Antibody Fv design against plasmid maintenance system killer

A tryptophan followed by a run of acidic residues marks this site on plasmid maintenance system killer, alongside a short helix and several loops. These structures and binding outcomes are all predictions, with no laboratory measurement behind them.

Target: MTKRDTKSIASFKCKKTEQIFNRNSVPKFQAIEKAALRKLDQISVSKDLNDLRTPPGNKLHPLSGDRKGQHAIKINDQWRVCFTWEDDQAHGVEIIDYH

Starting Fv: VH: QVQLQQSDAELVKPGASVKISCKASGYTFTNYRIHWVKQKPEQGLEWIGYIDPKYGSTKYNEKFKGKATLTADKSSSTAYMQLNSLTSEDSAVYFCKMNRRGYWGQGTTLTVSS VL: DIVMTQSQKFMSTSLGNRVSVTCKASQNVLDQVAWFQQKPGQSPKTLIYSASNRQSGVPDRFTGSGSGTDFTLTINNVQSEDLAEYFCQQYFSKPYTFGGGTKLEIK

Folding the sequences together gives this model.
Amino acid sequence: MTKRDTKSIASFKCKKTEQIFNRNSVPKFQAIEKAALRKLDQISVSKDLNDLRTPPGNKLHPLSGDRKGQHAIKINDQWRVCFTWEDDQAHGVEIIDYH
Amino acid sequence: QVQLQQSDAELVKPGASVKISCKASGYTFTNYRIHWVKQKPEQGLEWIGYIDPKYGSTKYNEKFKGKATLTADKSSSTAYMQLNSLTSEDSAVYFCKMNRRGYWGQGTTLTVSS
Amino acid sequence: DIVMTQSQKFMSTSLGNRVSVTCKASQNVLDQVAWFQQKPGQSPKTLIYSASNRQSGVPDRFTGSGSGTDFTLTINNVQSEDLAEYFCQQYFSKPYTFGGGTKLEIK
């Protein structure tokens, strides 16, 4: 059994988001770098979508419209991480501006 | 067309083991997890677990750990569920299905009778 | 475990009517609910996923609604082929759990 193969992020939609997850600096996200990484790390170790309800500040919620079928957790008032959650994995993980 | 074809009904004695098959066609087998569900008359449906056919990784409902073992054979596009140490409580119809929103197999009736 | 409760075990209706099958989760499951149809002697068929998304090939007269704890499957213009048992399932938190089912009868 290998614990490394159980990480819950299957794919990123955004190269810049992947770079943050890999601990690289991204100028666009410099102001939120630490917070974004904490949220991405939390997603990567989650076993259920329910695990992402904690802490309550995540504001875990489904998305609508063109993003119907996706979910998001809050980084701050401007930024969120969105993804599709299926069978214990997050797909198409992306930091997005909700303004 | 997506199809999940399950093996035939089984009549077995208590204490035995059985292996139920689920052959997939009409899609790329390794792209989707296969879930297993138990249905008893009057008791409804229970989720047993799933297998990821690409990697062989599994997740189980805690209730079925030690009872069920899930495997998959990529070369034959077939998922398997082995049930061990059978009792009358294991008598049920068992379904395989593609992921949580996918297609269902036709079911395999297991009767455990002394 | 999250309990999914379908309070109506049996429902009876006439052709052409609208019926609503309800399902209540014991805690917030967001939109992570599916609905299945099982006709007598057959395997289940997926109707709805993510609370309101219709599975491919499912008639428009089947609609799903709700979020959080209260979910509804609505069948408009009921047809004779809709004679079946209907189950909800949450897949928000393991173990995934099903409602007890609602049998729809047509008079």

Numbering is sequential along each chain. Binder residues are labelled VH or VL, and all others belong to the target. Each round modifies the best design so far, called the template.

1. With VH R100D and VL K94S, the binder is predicted to bind the target far less avidly. In the template, VH R100 (CDR-H3) forms a salt bridge with D87, and VL K94 (CDR-L3) does so with D48 and D88. The variant finds no reliable pose, plausibly because it removes positive charge, and adds negative charge, opposite an acidic surface.

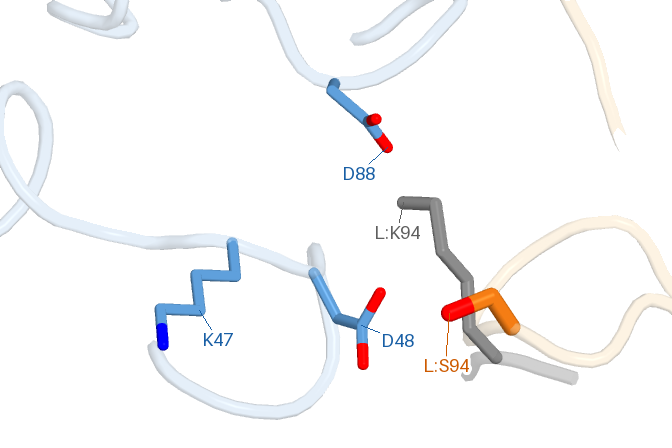
VL K94S, laid onto the template's pose, near D48 and D88, with the old side chain gray, the new one orange and target residues blue. The close-ups each come from a single predicted structure, whose polar contacts are dashed; the text counts only contacts that most of the models share.

2. VL L30Q/F92S versus the template in predicted binding: a large advantage to the template. VL L30 (CDR-L1) rests on L60, while VL F92 (CDR-L3) covers L49, N50 and R53 in the helix. Polar replacements probably give up this packing, and no convincing complex emerges.

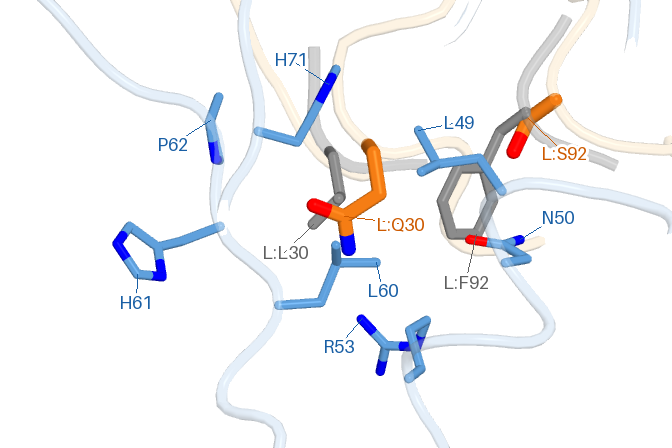
VL L30Q/F92S with L49, N50, R53 and L60.

3. Here VL F92V/K94Y is examined. Predicted binding is greatly diminished, and the pose becomes uncertain. Valine is hydrophobic but shorter than phenylalanine, and tyrosine cannot reproduce lysine's salt bridges. Either loss could be responsible.

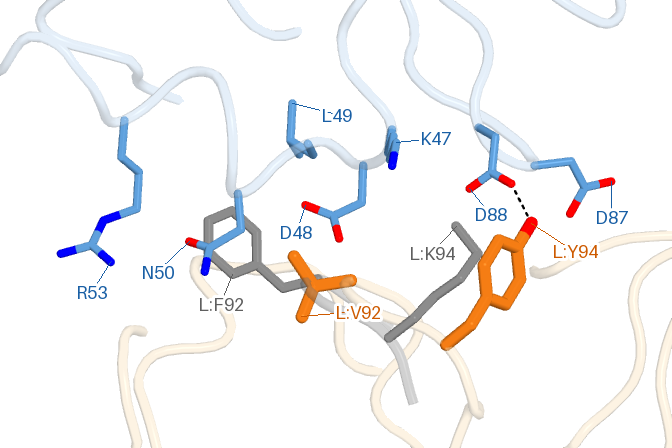
VL F92V/K94Y with D48, L49, R53 and D88.

4. With VH R100L and VL K94P, the binder is expected to hold the target much more weakly. Neither replacement can pair with D87, D48 or D88, and proline also lacks a backbone NH for hydrogen bonding. The variant has no dependable pose.

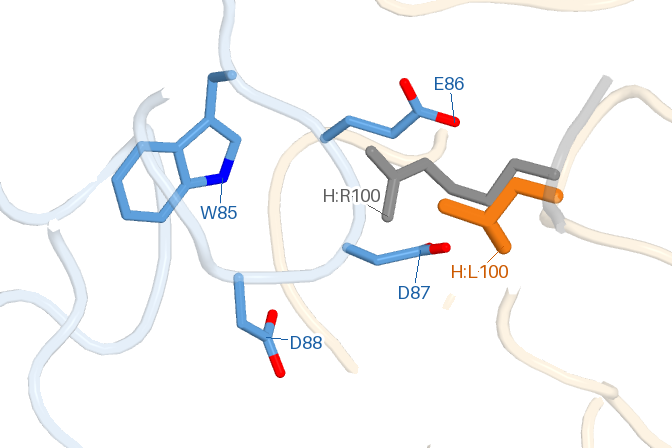
VH R100L, laid onto the template's pose, near E86 and D87.

5. VH Y50F and VL N28E versus the template in predicted binding: roughly a tie. Without its hydroxyl, VH 50 (CDR-H2) loses its hydrogen bond to D88 and only grazes it. VL 28 (CDR-L1) trades a backbone hydrogen bond to R53 for packing. Hydrogen bonds to D87, E86 and H71 also disappear, perhaps offset by VH Y55 settling against R4. The template stays.

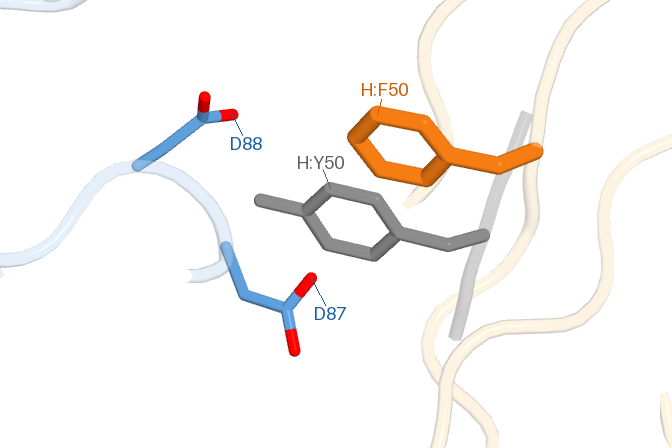
VH Y50F with D87 and D88.

6. Here VH R100H is examined with VL D31N. Predicted binding falls sharply, with no credible pose. Histidine is shorter than arginine and mostly neutral, so it probably forfeits the D87 salt bridge. Asparagine may also disturb the contacts of VL D31 (CDR-L1) with P62 and H71, but the effects cannot be separated.

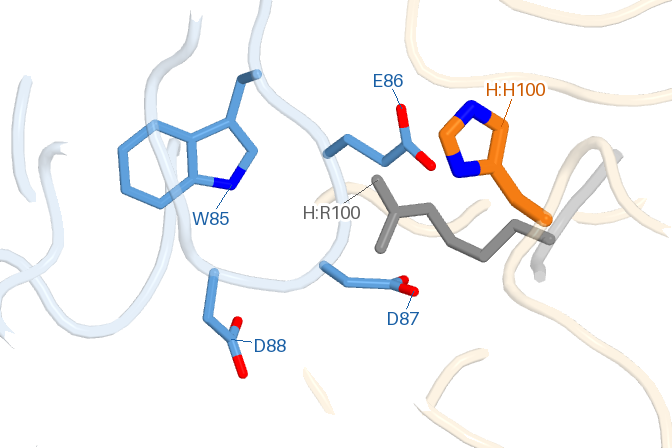
VH R100H with E86 and D87.

7. With VH R100S/R101S, the binder is predicted to bind about as before, so the template stays. VH R100 gives up its salt bridge, and VH R101 its marginal contact with E86. The pose shifts, letting VH S100 hydrogen-bond to D88 and VH S101 to D87. These small neutral donors can apparently stand in for charge here.

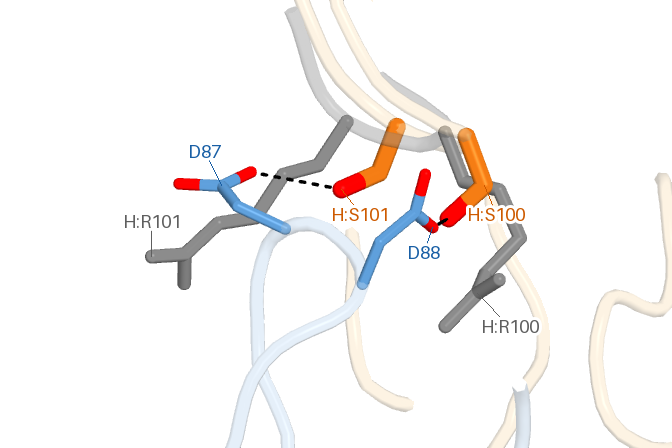
VH R100S/R101S with D87 and D88, the old binder laid onto the new pose.

8. VH H35E and VL N53L versus the template in predicted binding: about even, and neither is kept. VH 35 (CDR-H1) exchanges a hydrogen bond to D87 for a like-charge approach, though VH N99 now hydrogen-bonds to D87 and may compensate. VL 53 (CDR-L2) leans on K68 as either residue.

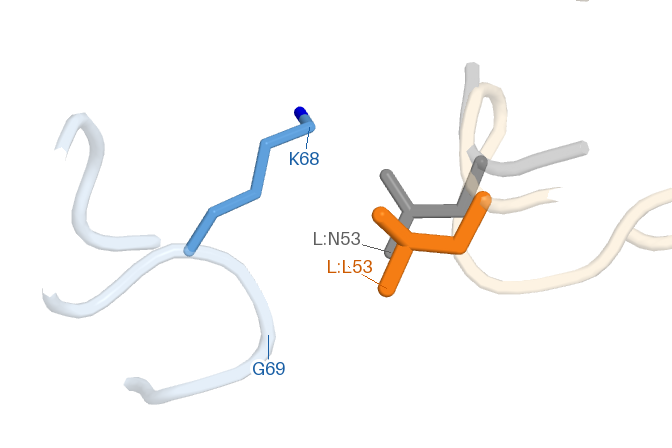
VL N53L with K68 and G69.

9. Here VH S57G/R100Y is examined. Predicted binding is enhanced, and this becomes the template. VH 57 (CDR-H2) has no lasting contact before or after, while VH Y100 lays its ring against D87 in place of the salt bridge. The pose shifts, moving VH R33 from D87 to K47 and the VH H35 hydrogen bond to D88. The gain may reflect this reseating, and neither change can take sole credit.

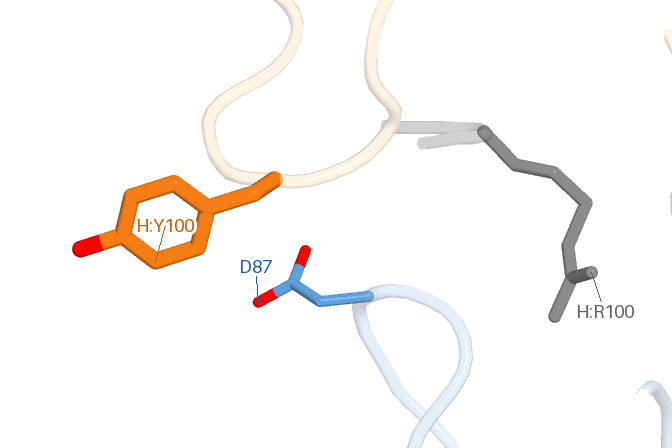
VH R100Y with D87, the old binder laid onto the new pose.

10. With VL K94R/Y96R, the binder is predicted to bind more avidly, and both changes are carried forward. In the shifted pose VL K94 pairs with D48 and D51. Arginine preserves those bridges and adds packing and a backbone hydrogen bond to D48. VL 96 (CDR-L3) goes from hydrogen-bonding D48 to forming salt bridges with D48 and D88. Broad, positive guanidinium groups seem well matched to these clustered carboxylates.

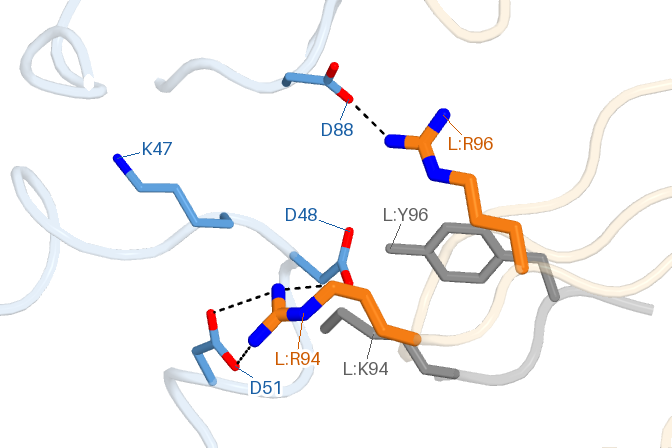
VL K94R/Y96R with D48, D51 and D88.

11. VL L30M/D31N versus the template in predicted binding: advantage to the variant, which takes over as template. Methionine extends the L60 contact to P62, and VL Q32 gains packing and a hydrogen bond to the backbone of W85. These gains presumably outweigh the H71 hydrogen bond lost at VL 31. VL D31N, also present in round 6, is evidently tolerable in this setting.

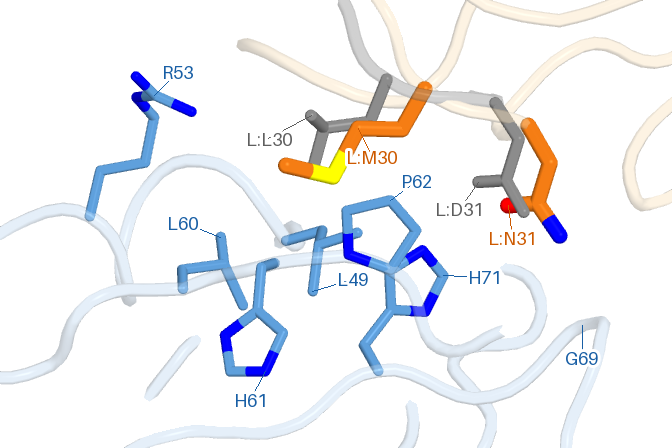
VL L30M/D31N with L60, P62 and H71.

12. Here VH Y100H is examined with VL Q32F. Predicted binding is severely diminished, leaving no trustworthy pose. VH Y100 lies against E86 and D87 and hydrogen-bonds to the D87 backbone, which the shorter histidine may not reach. Phenylalanine at VL 32 (CDR-L1) lacks glutamine's hydrogen-bonding amide and may crowd L49 and W85.

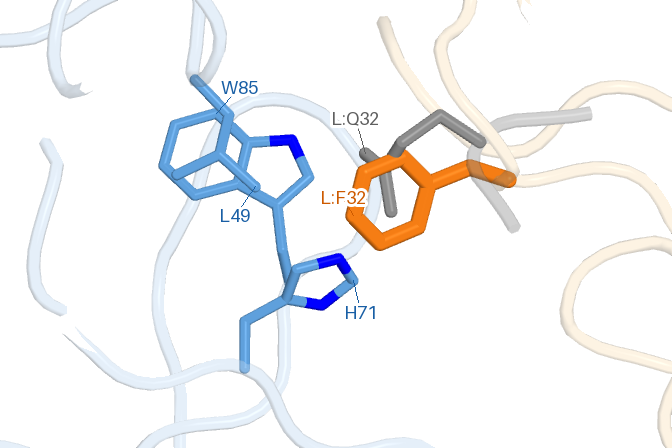
VL Q32F with L49, H71 and W85.

13. With VH G57E and VL S50K, the binder is predicted to bind less avidly. VH E57 gains a salt bridge with K47, and VL 50 (CDR-L2), previously just brushing the target, gains one with E86. However, the backbone hydrogen bond that VH G57 now makes with R4 disappears, as do contacts of VH Y50 and VH D52 with D5. The new charge pairs seemingly cannot repay this loosened grip on the N-terminal loop.

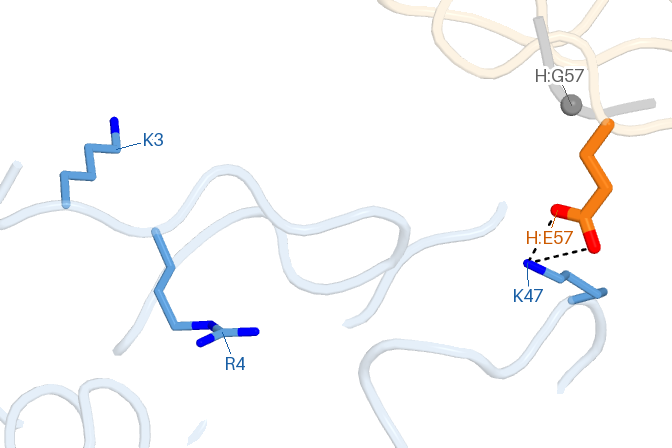
VH G57E with R4 and K47.

14. VH D52I and VL Y49M versus the template in predicted binding: advantage to the template. VH D52 (CDR-H2) hydrogen-bonds to T6, despite sitting near the like-charged D5. Isoleucine makes no stable contact, and VH Y55 and VH G57 also release R4. Framework position VL 49 trades a faint E86 contact for packing on D87, apparently too little compensation.

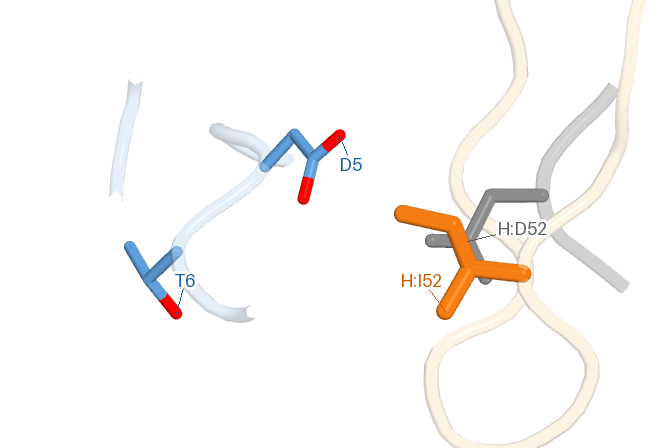
VH D52I with D5 and T6.

15. Here VH G57W/N99R is examined. Predicted binding is greatly diminished. VH W57 rests on D5 in place of glycine's backbone bond to R4, and VH 99 (CDR-H3) swaps packing on D87 for a salt bridge with E86. The pose shifts and VH Y50 loses its hydrogen bond to D5, suggesting that the added bulk displaces the binder.

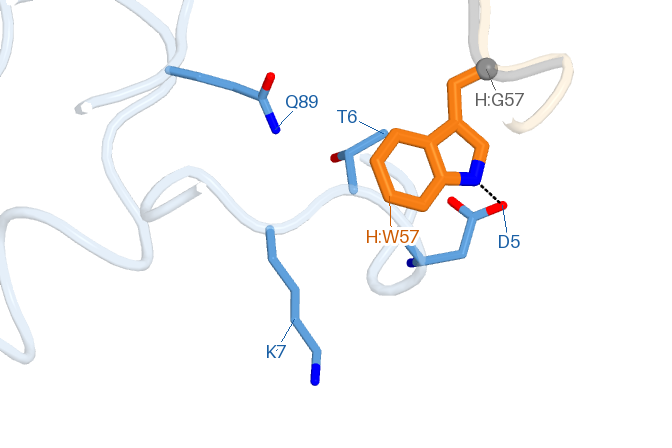
VH G57W with D5 and T6, the old binder laid onto the new pose.

The best design comes from round 11 and carries VH S57G/R100Y and VL L30M/D31N/K94R/Y96R. It is predicted to bind far better than the starting Fv, with a confidently modelled interface.

Final Fv: VH: QVQLQQSDAELVKPGASVKISCKASGYTFTNYRIHWVKQKPEQGLEWIGYIDPKYGGTKYNEKFKGKATLTADKSSSTAYMQLNSLTSEDSAVYFCKMNYRGYWGQGTTLTVSS VL: DIVMTQSQKFMSTSLGNRVSVTCKASQNVMNQVAWFQQKPGQSPKTLIYSASNRQSGVPDRFTGSGSGTDFTLTINNVQSEDLAEYFCQQYFSRPRTFGGGTKLEIK

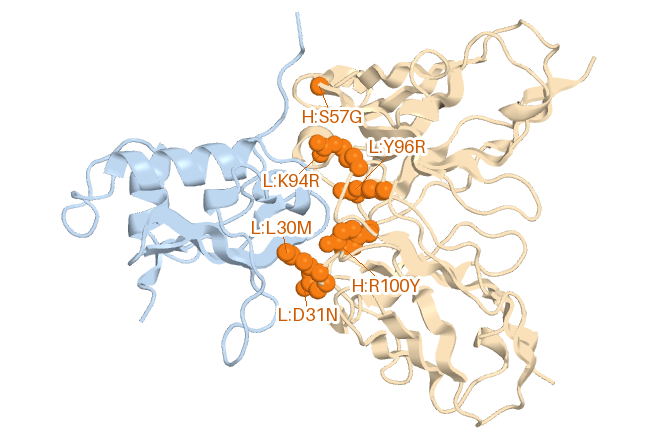
The final complex, with the target pale blue, the binder pale orange and side chains that differ from the start as orange spheres.

For this target, the predictions favor positive side chains facing the acidic cluster. In the final model VL R94 pairs with D48 and D51, VL R96 with D87, VH R33 with D88 and VH R101 with E86. They also favor shape: tyrosine at VH 100 over E86 and D87, phenylalanine at VL 92 on the helix, methionine at VL 30 across L60 and P62, and glutamine at VL 32 against W85. The N-terminal loop appears best held by polar VH D52, aromatic VH Y50 and VH Y55, and glycine at VH 57.

Because changes come in pairs, these individual preferences remain inferences. The predictions argue against neutralizing VL 94, shrinking VL 92, placing histidine at VH 100 and putting large side chains at VH 57. They also disfavor salt bridges gained at the expense of the hold on R4, D5 and T6.